# Reading an antibody interface on a GHKL-family ATPase domain

The target is a histidine kinase-, DNA gyrase B- and HSP90-like ATPase family protein from Mycobacteriales, and the sequence used here may be one domain of it. Proteins of this family share an ATP-binding fold.

Target sequence: MVSTDTEHDGGNQSVDIGALLRRRASDHVSMSLPGTPVPLARGVATELDAAVGNALDNVRLHAGPNARAYVLLEDMGDVVTVSVRDDGVGIAAGRLEEAASQGRLGVSKSIVGRLAALGGTAQLSTNTGEGTEWELTVPRREGPHE

The binder is an antibody Fv, a heavy and a light variable domain. Residues are counted straight along each chain, not by an antibody numbering scheme.

Starting design, heavy then light: VH: QVQLVQSGAEVKKPGSSVKVSCKASGGRSSLLSVSWVRQAPGQGLEWMGWIAPRYGLINYAQKFQGRVIITADESSNTAYMELNSLKSEDTAVYYCAKLLQKLIFERGRLVVELDVIWGQGTMVTVSS VL: DIVLTQTPLSLPVSLGDQASISCRSSQSIQLSSGGNFFHWYLQKPGQSPKLLIYKVSNRKSGVPDRFSGSGSGTDFTLKISRVEAEDLGVYFCSQEQSPNIYTFGAGTKLELK

Predicted starting complex, target first:
Amino acid sequence: MVSTDTEHDGGNQSVDIGALLRRRASDHVSMSLPGTPVPLARGVATELDAAVGNALDNVRLHAGPNARAYVLLEDMGDVVTVSVRDDGVGIAAGRLEEAASQGRLGVSKSIVGRLAALGGTAQLSTNTGEGTEWELTVPRREGPHE
Amino acid sequence: QVQLVQSGAEVKKPGSSVKVSCKASGGRSSLLSVSWVRQAPGQGLEWMGWIAPRYGLINYAQKFQGRVIITADESSNTAYMELNSLKSEDTAVYYCAKLLQKLIFERGRLVVELDVIWGQGTMVTVSS
Amino acid sequence: DIVLTQTPLSLPVSLGDQASISCRSSQSIQLSSGGNFFHWYLQKPGQSPKLLIYKVSNRKSGVPDRFSGSGSGTDFTLKISRVEAEDLGVYFCSQEQSPNIYTFGAGTKLELK
């Protein structure tokens, strides 16, 4: 008899992305995580967590020494969404493209590339005086073990 | 998705003041910044000013300097525009609007997209 | 202040026509980096304006490719290759050379003959 219904079925393991993200909490980084596990395939969870780390690095490097970051994890069913928001000064209207063309958003390209490789999306929203907000979305069913 | 919802239409006498509200909703809690733009009947758009409350940043169009006061309440994600010493030529639809900048990865390139979210408008009629 | 002058103010067309709308700035709005923060909006009757083209030539997502924008410095143009009924309304140009400080053109009403 072959069991196909267990998480030990010899394939990909599920990882609670919330557990990975909780490790990033600090005096300057607040977390809003669901009260229940949010399982993702290990490869997806690892890359999503790495992308969140990159977004938090952007806050530390560019939002100002006193900026705070806020991470929100949401399980939407078909997709899992993580937002990384800061309360820094943000980027003036229309100037984000200029910074990107000058290579000053290298970490941002890494974030976007990681999410694209997962079949997901990464979007950055910002304006002067509004800080920045990364919205990272991955499909839950990404991976060989369905 | 951010949405901007404005207060209802108002009828005012010349010489009085009006205060229009603009509440941001439909997204998570965020820092609010908005512009105010008006449109007299059958006329074009006039930018009135802009506010980013978290940093105390305010810009007014020169035409309205001294008559317009733009404020905000971050706790309610609501901006306000007050126009004083109203005249009949101040009869207009008053809009709040918010610029959004998005960085996305598309076809192997970083793409910066812009959008502008507009409130539904608030008709202010100034008549004797 | 930077003044934007739109021409024409009224543009009667038949469906399927090409349409061309000009917007001229009283001074160059080109940044030292070469960018122009110049936008086009469409306002249909009874609606708020909607962004159509941003930063001269970039169509907002969902805007048909029959719309194109061009220009730099002081002279900017919006073209519609084949006008459809949904394109009728008032078109406004705007500029944002100084961040979050705007001026608008007076508008061009695209209407049926």

The site combines a helix around target A93 to E97, a strand from L124 to N127, and the loop at D87 to V89. It offers two kinds of surface: small or greasy residues such as A93, L96 and V112, and acidic ones such as D87, E97 and E130. In the starting design, heavy CDR-H3 lies along the strand and helix, CDR-H1 and CDR-H2 reach the acidic residues and the loop, and the light chain covers the near end of the helix.

Structures and outcomes alike are computed: each variant is judged from its predicted complex and how favorable that interface looks, not from a measurement. The starting design is the first current lead.

## 1. Heavy A52Y, heavy F105Y and light N100Q

Seemingly, this triple variant's affinity for the target is lower than that of the current lead, which stays in place. Before the change, heavy A52 in CDR-H2 and light N100 in CDR-L3 only graze the target near T128, while heavy F105 in CDR-H3 rests against target V112. The variant's pose is too uncertain to read new contacts. Tyrosine brings bulk at 52 and a polar hydroxyl at 105, and either might hurt, but the three substitutions cannot be separated.

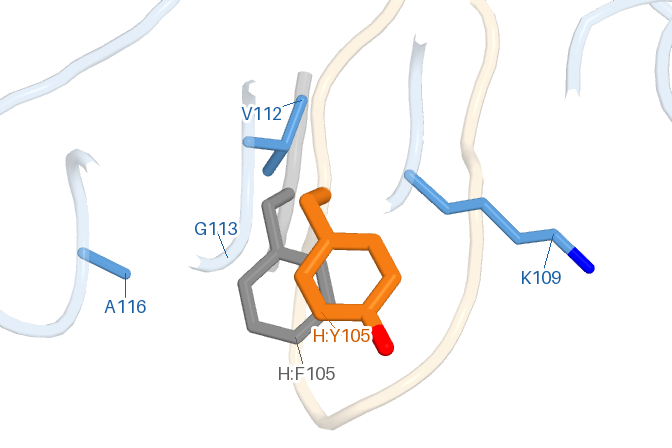
Heavy F105Y near target K109 and V112, with the old side chain in gray, the new one in orange and the target's residues in blue. Throughout, dashed lines are the polar contacts of just the one model drawn; a bond that most other predictions lack is treated as absent in the text.

## 2. Heavy Q101L

With Q101L, the predicted hold of the binder on the target tightens by a large margin, and the variant becomes the current lead. Heavy 101 sits mid-CDR-H3. As glutamine, its side chain hydrogen-bonds to the backbone of target I91 and T126 and touches A93 and T126. Leucine gives up those side-chain bonds but keeps the backbone pairing with T126, and it now packs against A93, L96, T126 and N127. Nearby, heavy L103 also gains contact with target L96 and L105. A nonpolar side chain probably suits the greasy surface of A93 and L96 better than a polar one.

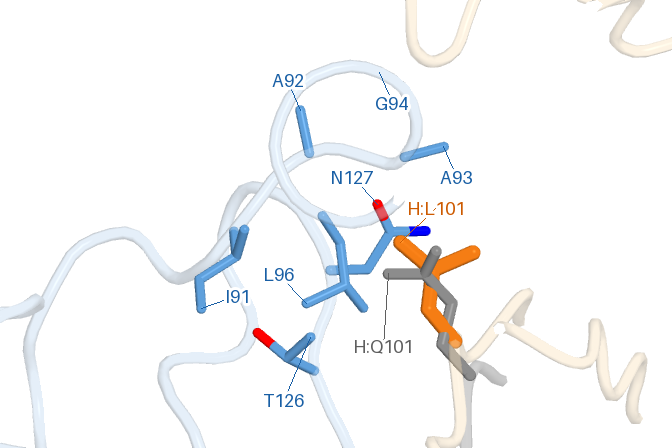
Heavy Q101L beside target A93, L96, T126 and N127.

## 3. Heavy R28A

Against the current lead, R28A likely loses on binding, and the lead is kept. Heavy R28, in CDR-H1, lies against target L72, although it also sits near R85, which carries the same charge. Alanine drops the contact with L72 and leaves only a hydrogen bond from its own backbone to R85. The likely cost is the long side chain's packing, which appears to outweigh any relief from the neighboring positive charge.

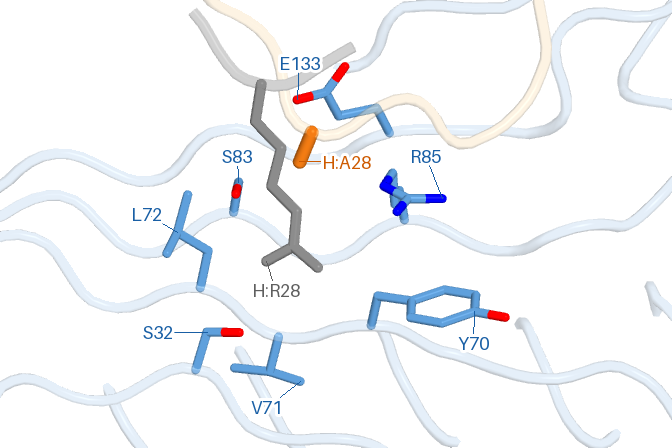
Heavy R28A near target L72, R85 and E133.

## 4. Light N100I

Seemingly, the N100I variant's affinity for the target is about the same as the current lead's, so the lead does not change. Light N100, in CDR-L3, merely brushes target N127 and T128. Isoleucine packs properly on T128. Elsewhere, heavy R28 gains a salt bridge with target E133, while heavy L103 loses a backbone hydrogen bond to Q123. The gains and the loss may roughly offset each other.

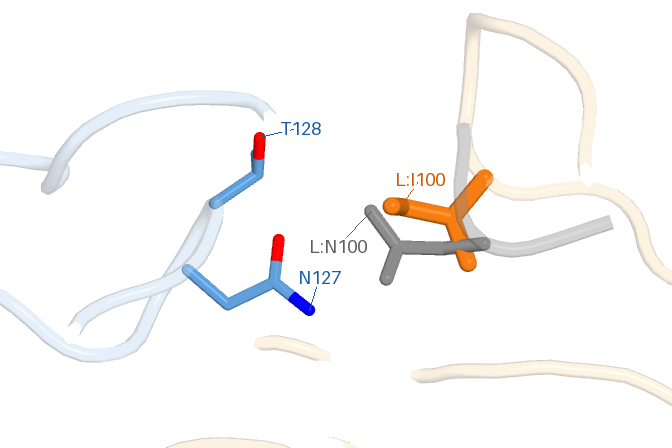
Light N100I near target N127 and T128.

## 5. Heavy Y55H

With Y55H, the predicted hold of the binder on the target is essentially unchanged, and the current lead stays. Heavy Y55, in CDR-H2, reaches the target's loop: its side chain hydrogen-bonds to the backbone of D87, G88 and V89 and packs on the last two. Histidine keeps only the bond to G88, but still packs on G88 and V89 and adds G129. Histidine is also aromatic and polar, which may be why the swap is tolerated.

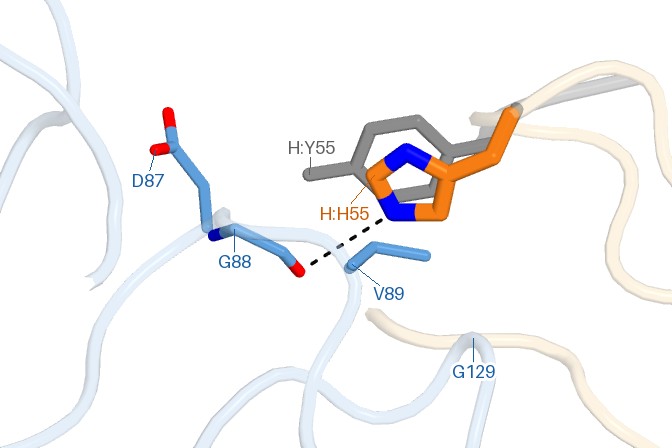
Heavy Y55H at the target loop D87, G88 and V89, with G129.

## 6. Heavy L99W

Against the current lead, L99W likely ties on binding, and the lead is retained. Heavy L99, in CDR-H3, holds target N127 through a hydrogen bond from its own backbone. Tryptophan makes the same bond. Because this contact does not depend on the side chain, a much larger one can plausibly be swapped in at little cost or benefit.

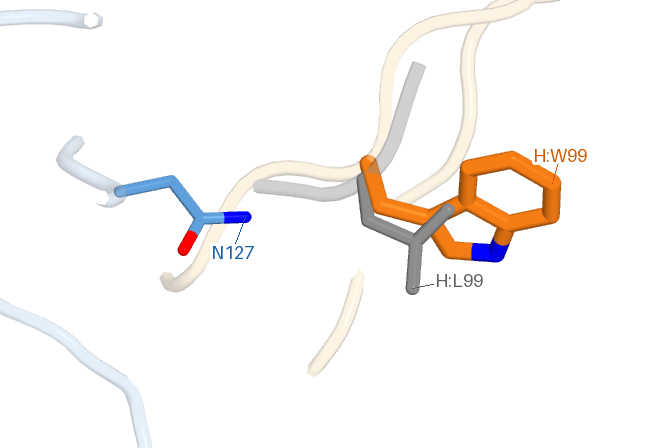
Heavy L99W beside target N127.

## 7. Heavy L99W, heavy K102W and heavy G108N

Seemingly, this triple variant's affinity for the target is lower than the current lead's, and the lead carries on. All three positions are in CDR-H3. Heavy W99 and N108 keep the backbone hydrogen bonds that L99 and G108 make to target N127 and K109. Heavy K102 packs on Q123, and tryptophan there spreads to L124 and S125 as well. The contacts therefore do not explain the result, beyond one lost backbone bond from heavy L103 to Q123. L99W alone is predicted to be neutral, so suspicion falls on K102W, G108N or the combination, without settling which.

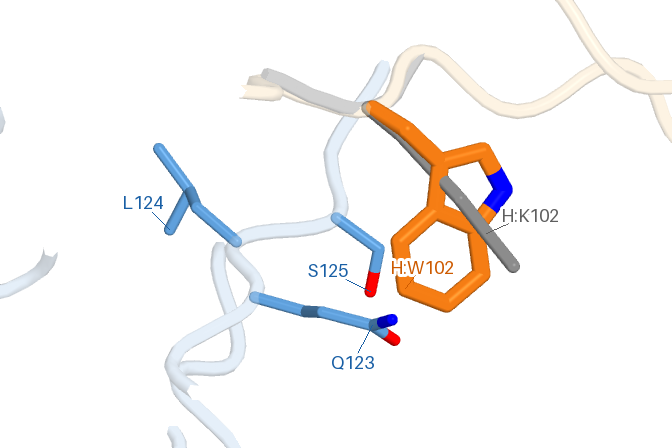
Heavy K102W across target Q123, L124 and S125.

## 8. Heavy Y55F, heavy L99M and heavy L101R

With these three substitutions, the predicted hold of the binder on the target loosens greatly, and the current lead stands. Heavy F55 still packs on the loop but loses the side-chain hydrogen bonds that Y55 makes to the backbone of D87, G88 and V89. Heavy M99 no longer makes the bond to target N127. Heavy R101 keeps A93 and the backbone pairing with T126 and gains a hydrogen bond to N127, but loses its packing on L96. A charged side chain in a greasy spot is a plausible culprit, though the variant does not isolate it.

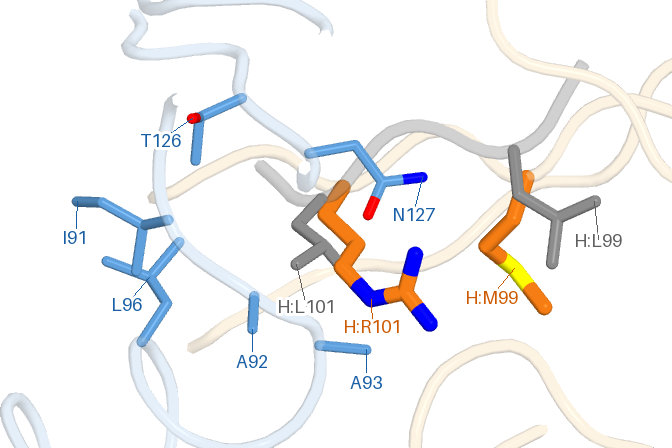
Heavy L101R and heavy L99M near target A93, L96, T126 and N127.

## 9. Heavy S30T, heavy Y55F and heavy L101R

Against the current lead, this triple variant likely loses on binding by a wide margin, and the lead is unchanged. Heavy S30, in CDR-H1, only skims target R85 and E130, and threonine keeps just the touch on R85. Heavy F55 again lacks the tyrosine's hydrogen bonds. Here heavy R101 packs on both A93 and L96 and even forms a salt bridge with target E97. That new bridge evidently does not rescue the prediction. Y55F and L101R have now appeared together twice, so their separate costs remain unknown.

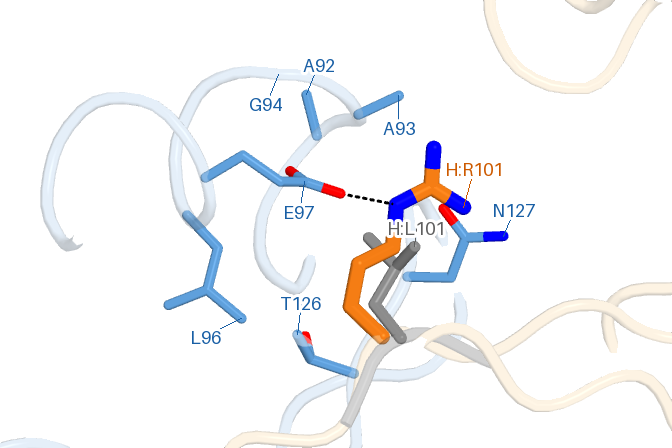
Heavy L101R near target A93, L96, E97 and T126.

## 10. Heavy R28F, heavy S33L and heavy V112T

Seemingly, this triple variant's affinity for the target is far lower than the current lead's, and the lead is kept. In the lead, heavy R28 packs on target L72, heavy S33 in CDR-H1 hydrogen-bonds to E130 through both side chain and backbone, and heavy V112 in CDR-H3 packs on L96. The variant has no trustworthy pose, so its contacts cannot be read. Leucine cannot replace the serine's side-chain hydrogen bond, which may contribute, but no single substitution can be blamed.

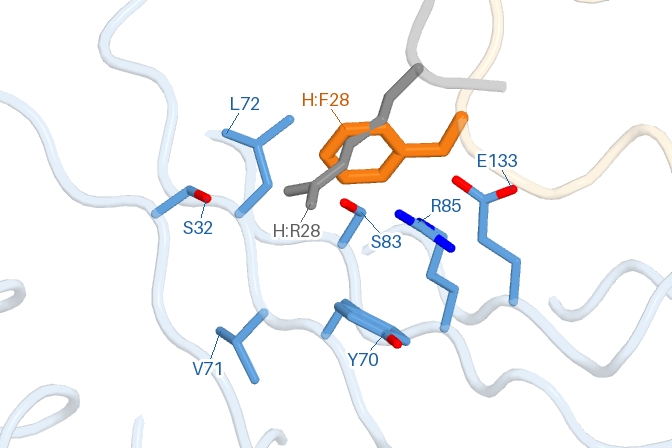
Heavy R28F, with the variant laid onto the earlier design's pose, near target L72, R85 and E133.

## 11. Heavy S29P, heavy S33V and heavy F105M

With this trio, the predicted hold of the binder on the target loosens, and the current lead remains. Heavy S29 makes no steady contact, and proline only grazes target R85. Heavy M105 packs on K109 and V112 just as F105 does. The clearest change is at 33: valine packs on G129 and E130 but loses both hydrogen bonds to E130. Swapping a polar side chain for a nonpolar one beside an acidic residue is a reasonable suspect, but not an isolated one.

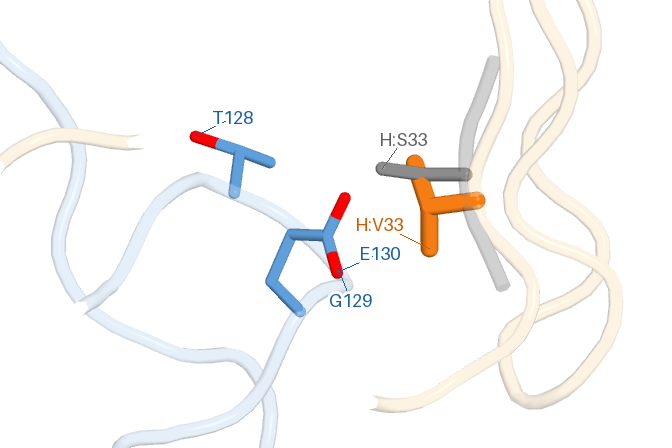
Heavy S33V near target T128, G129 and E130.

## 12. Heavy S30A

Against the current lead, S30A likely loses on binding, and the lead holds its place. The substitution removes only a hydroxyl, and with it the light touch on target E130; the one on R85 remains. Heavy R28 gains a salt bridge with E135, while heavy L100 stops packing on E130 and heavy L103 loses its backbone bond to Q123. Losing a polar group beside charged residues may matter, though such slight contacts explain the drop only weakly.

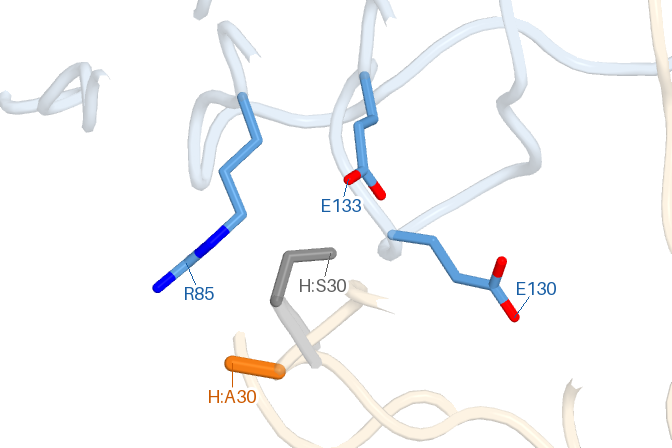
Heavy S30A near target R85, E130 and E133.

## 13. Heavy K98G

Seemingly, the K98G variant's affinity for the target is far lower than the current lead's, so the lead stays. Heavy K98, at the start of CDR-H3, forms a salt bridge with target E130. Glycine has no side chain to do this, and the variant's pose is too uncertain to show what replaces it. As the only substitution, it points to the lost positive charge as the likely cause.

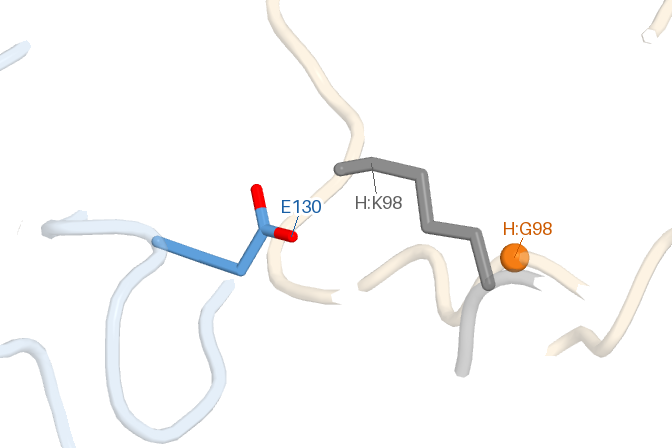
Heavy K98G, with the variant laid onto the earlier design's pose, near target E130.

## 14. Heavy Y55H, heavy L99W and heavy G108N

With these three substitutions, the predicted hold of the binder on the target tightens, and the variant becomes the current lead. Heavy H55 bonds through its side chain to the backbone of D87 and G88 and packs on G88, V89 and G129. Heavy W99 and N108 preserve the backbone bonds to target N127 and K109. Y55H and L99W are each predicted to be neutral alone, and G108N has not been tried alone. The gain may come from G108N or from the combination; the contacts do not say.

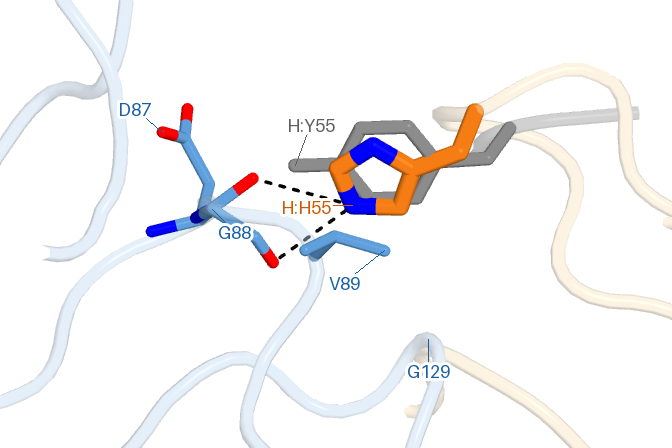
Heavy Y55H at target D87, G88, V89 and G129.

## 15. Light N100I

Against the current lead, N100I likely wins on binding, and it becomes the new lead. Isoleucine again turns a glancing touch into packing on target T128, while light P99 loses its contact with A92. The same substitution is predicted to be neutral in the earlier lead, so its value seems to depend on the heavy-chain changes now around it. The contacts do not show how.

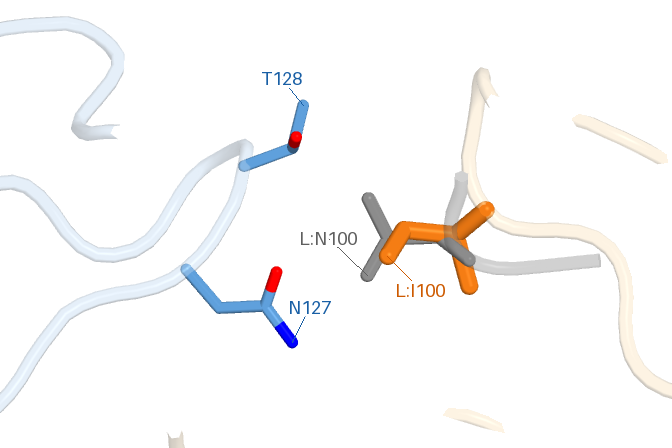
Light N100I near target N127 and T128.

This last variant is the overall best, predicted to bind far better than the starting design. It carries heavy Q101L, Y55H, L99W and G108N, plus light N100I.

Final design, heavy then light: VH: QVQLVQSGAEVKKPGSSVKVSCKASGGRSSLLSVSWVRQAPGQGLEWMGWIAPRHGLINYAQKFQGRVIITADESSNTAYMELNSLKSEDTAVYYCAKWLLKLIFERNRLVVELDVIWGQGTMVTVSS VL: DIVLTQTPLSLPVSLGDQASISCRSSQSIQLSSGGNFFHWYLQKPGQSPKLLIYKVSNRKSGVPDRFSGSGSGTDFTLKISRVEAEDLGVYFCSQEQSPIIYTFGAGTKLELK

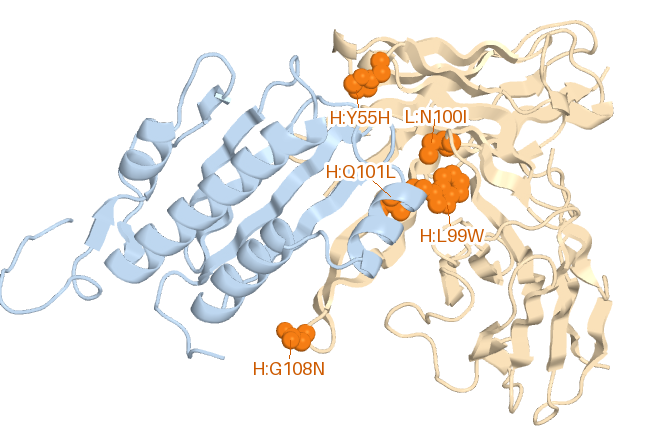
The whole final complex, with the target in pale blue, the binder in pale orange and the side chains that differ from the start as orange spheres.

## What this target wants from a binder

The predictions favor a greasy center with polar and charged contacts around it. At heavy 101, facing target A93 and L96, they favor leucine over glutamine; arginine appears only in variants that fare far worse, always with Y55F. Heavy L103 and V112 also pack on L96, but the first is never varied and the second only in company.

Around that center, the predictions favor a positive charge at heavy 98 to meet target E130, and losing it is costly. They favor keeping arginine at heavy 28 and serine at heavy 30. Serine at heavy 33 looks worth keeping for its hydrogen bonds to E130, although it is replaced only alongside other changes. Heavy R54 and light K55 form salt bridges with target D87 and E97 in the final model, but neither is tested.

At heavy 55, a side chain that is both aromatic and able to hydrogen-bond looks suitable: tyrosine and histidine are interchangeable alone, while phenylalanine appears only in losing combinations. Heavy 99 accepts leucine or tryptophan, since its main contact comes from the backbone. At light 100, isoleucine is neutral or helpful depending on its surroundings.

What to avoid, on these predictions, is removing the charge at heavy 98 or trimming heavy 28 or 30 to alanine. Charge at heavy 101, nonpolar residues at heavy 33 and tryptophan at heavy 102 call for caution rather than a firm rule, because none of them is tested alone.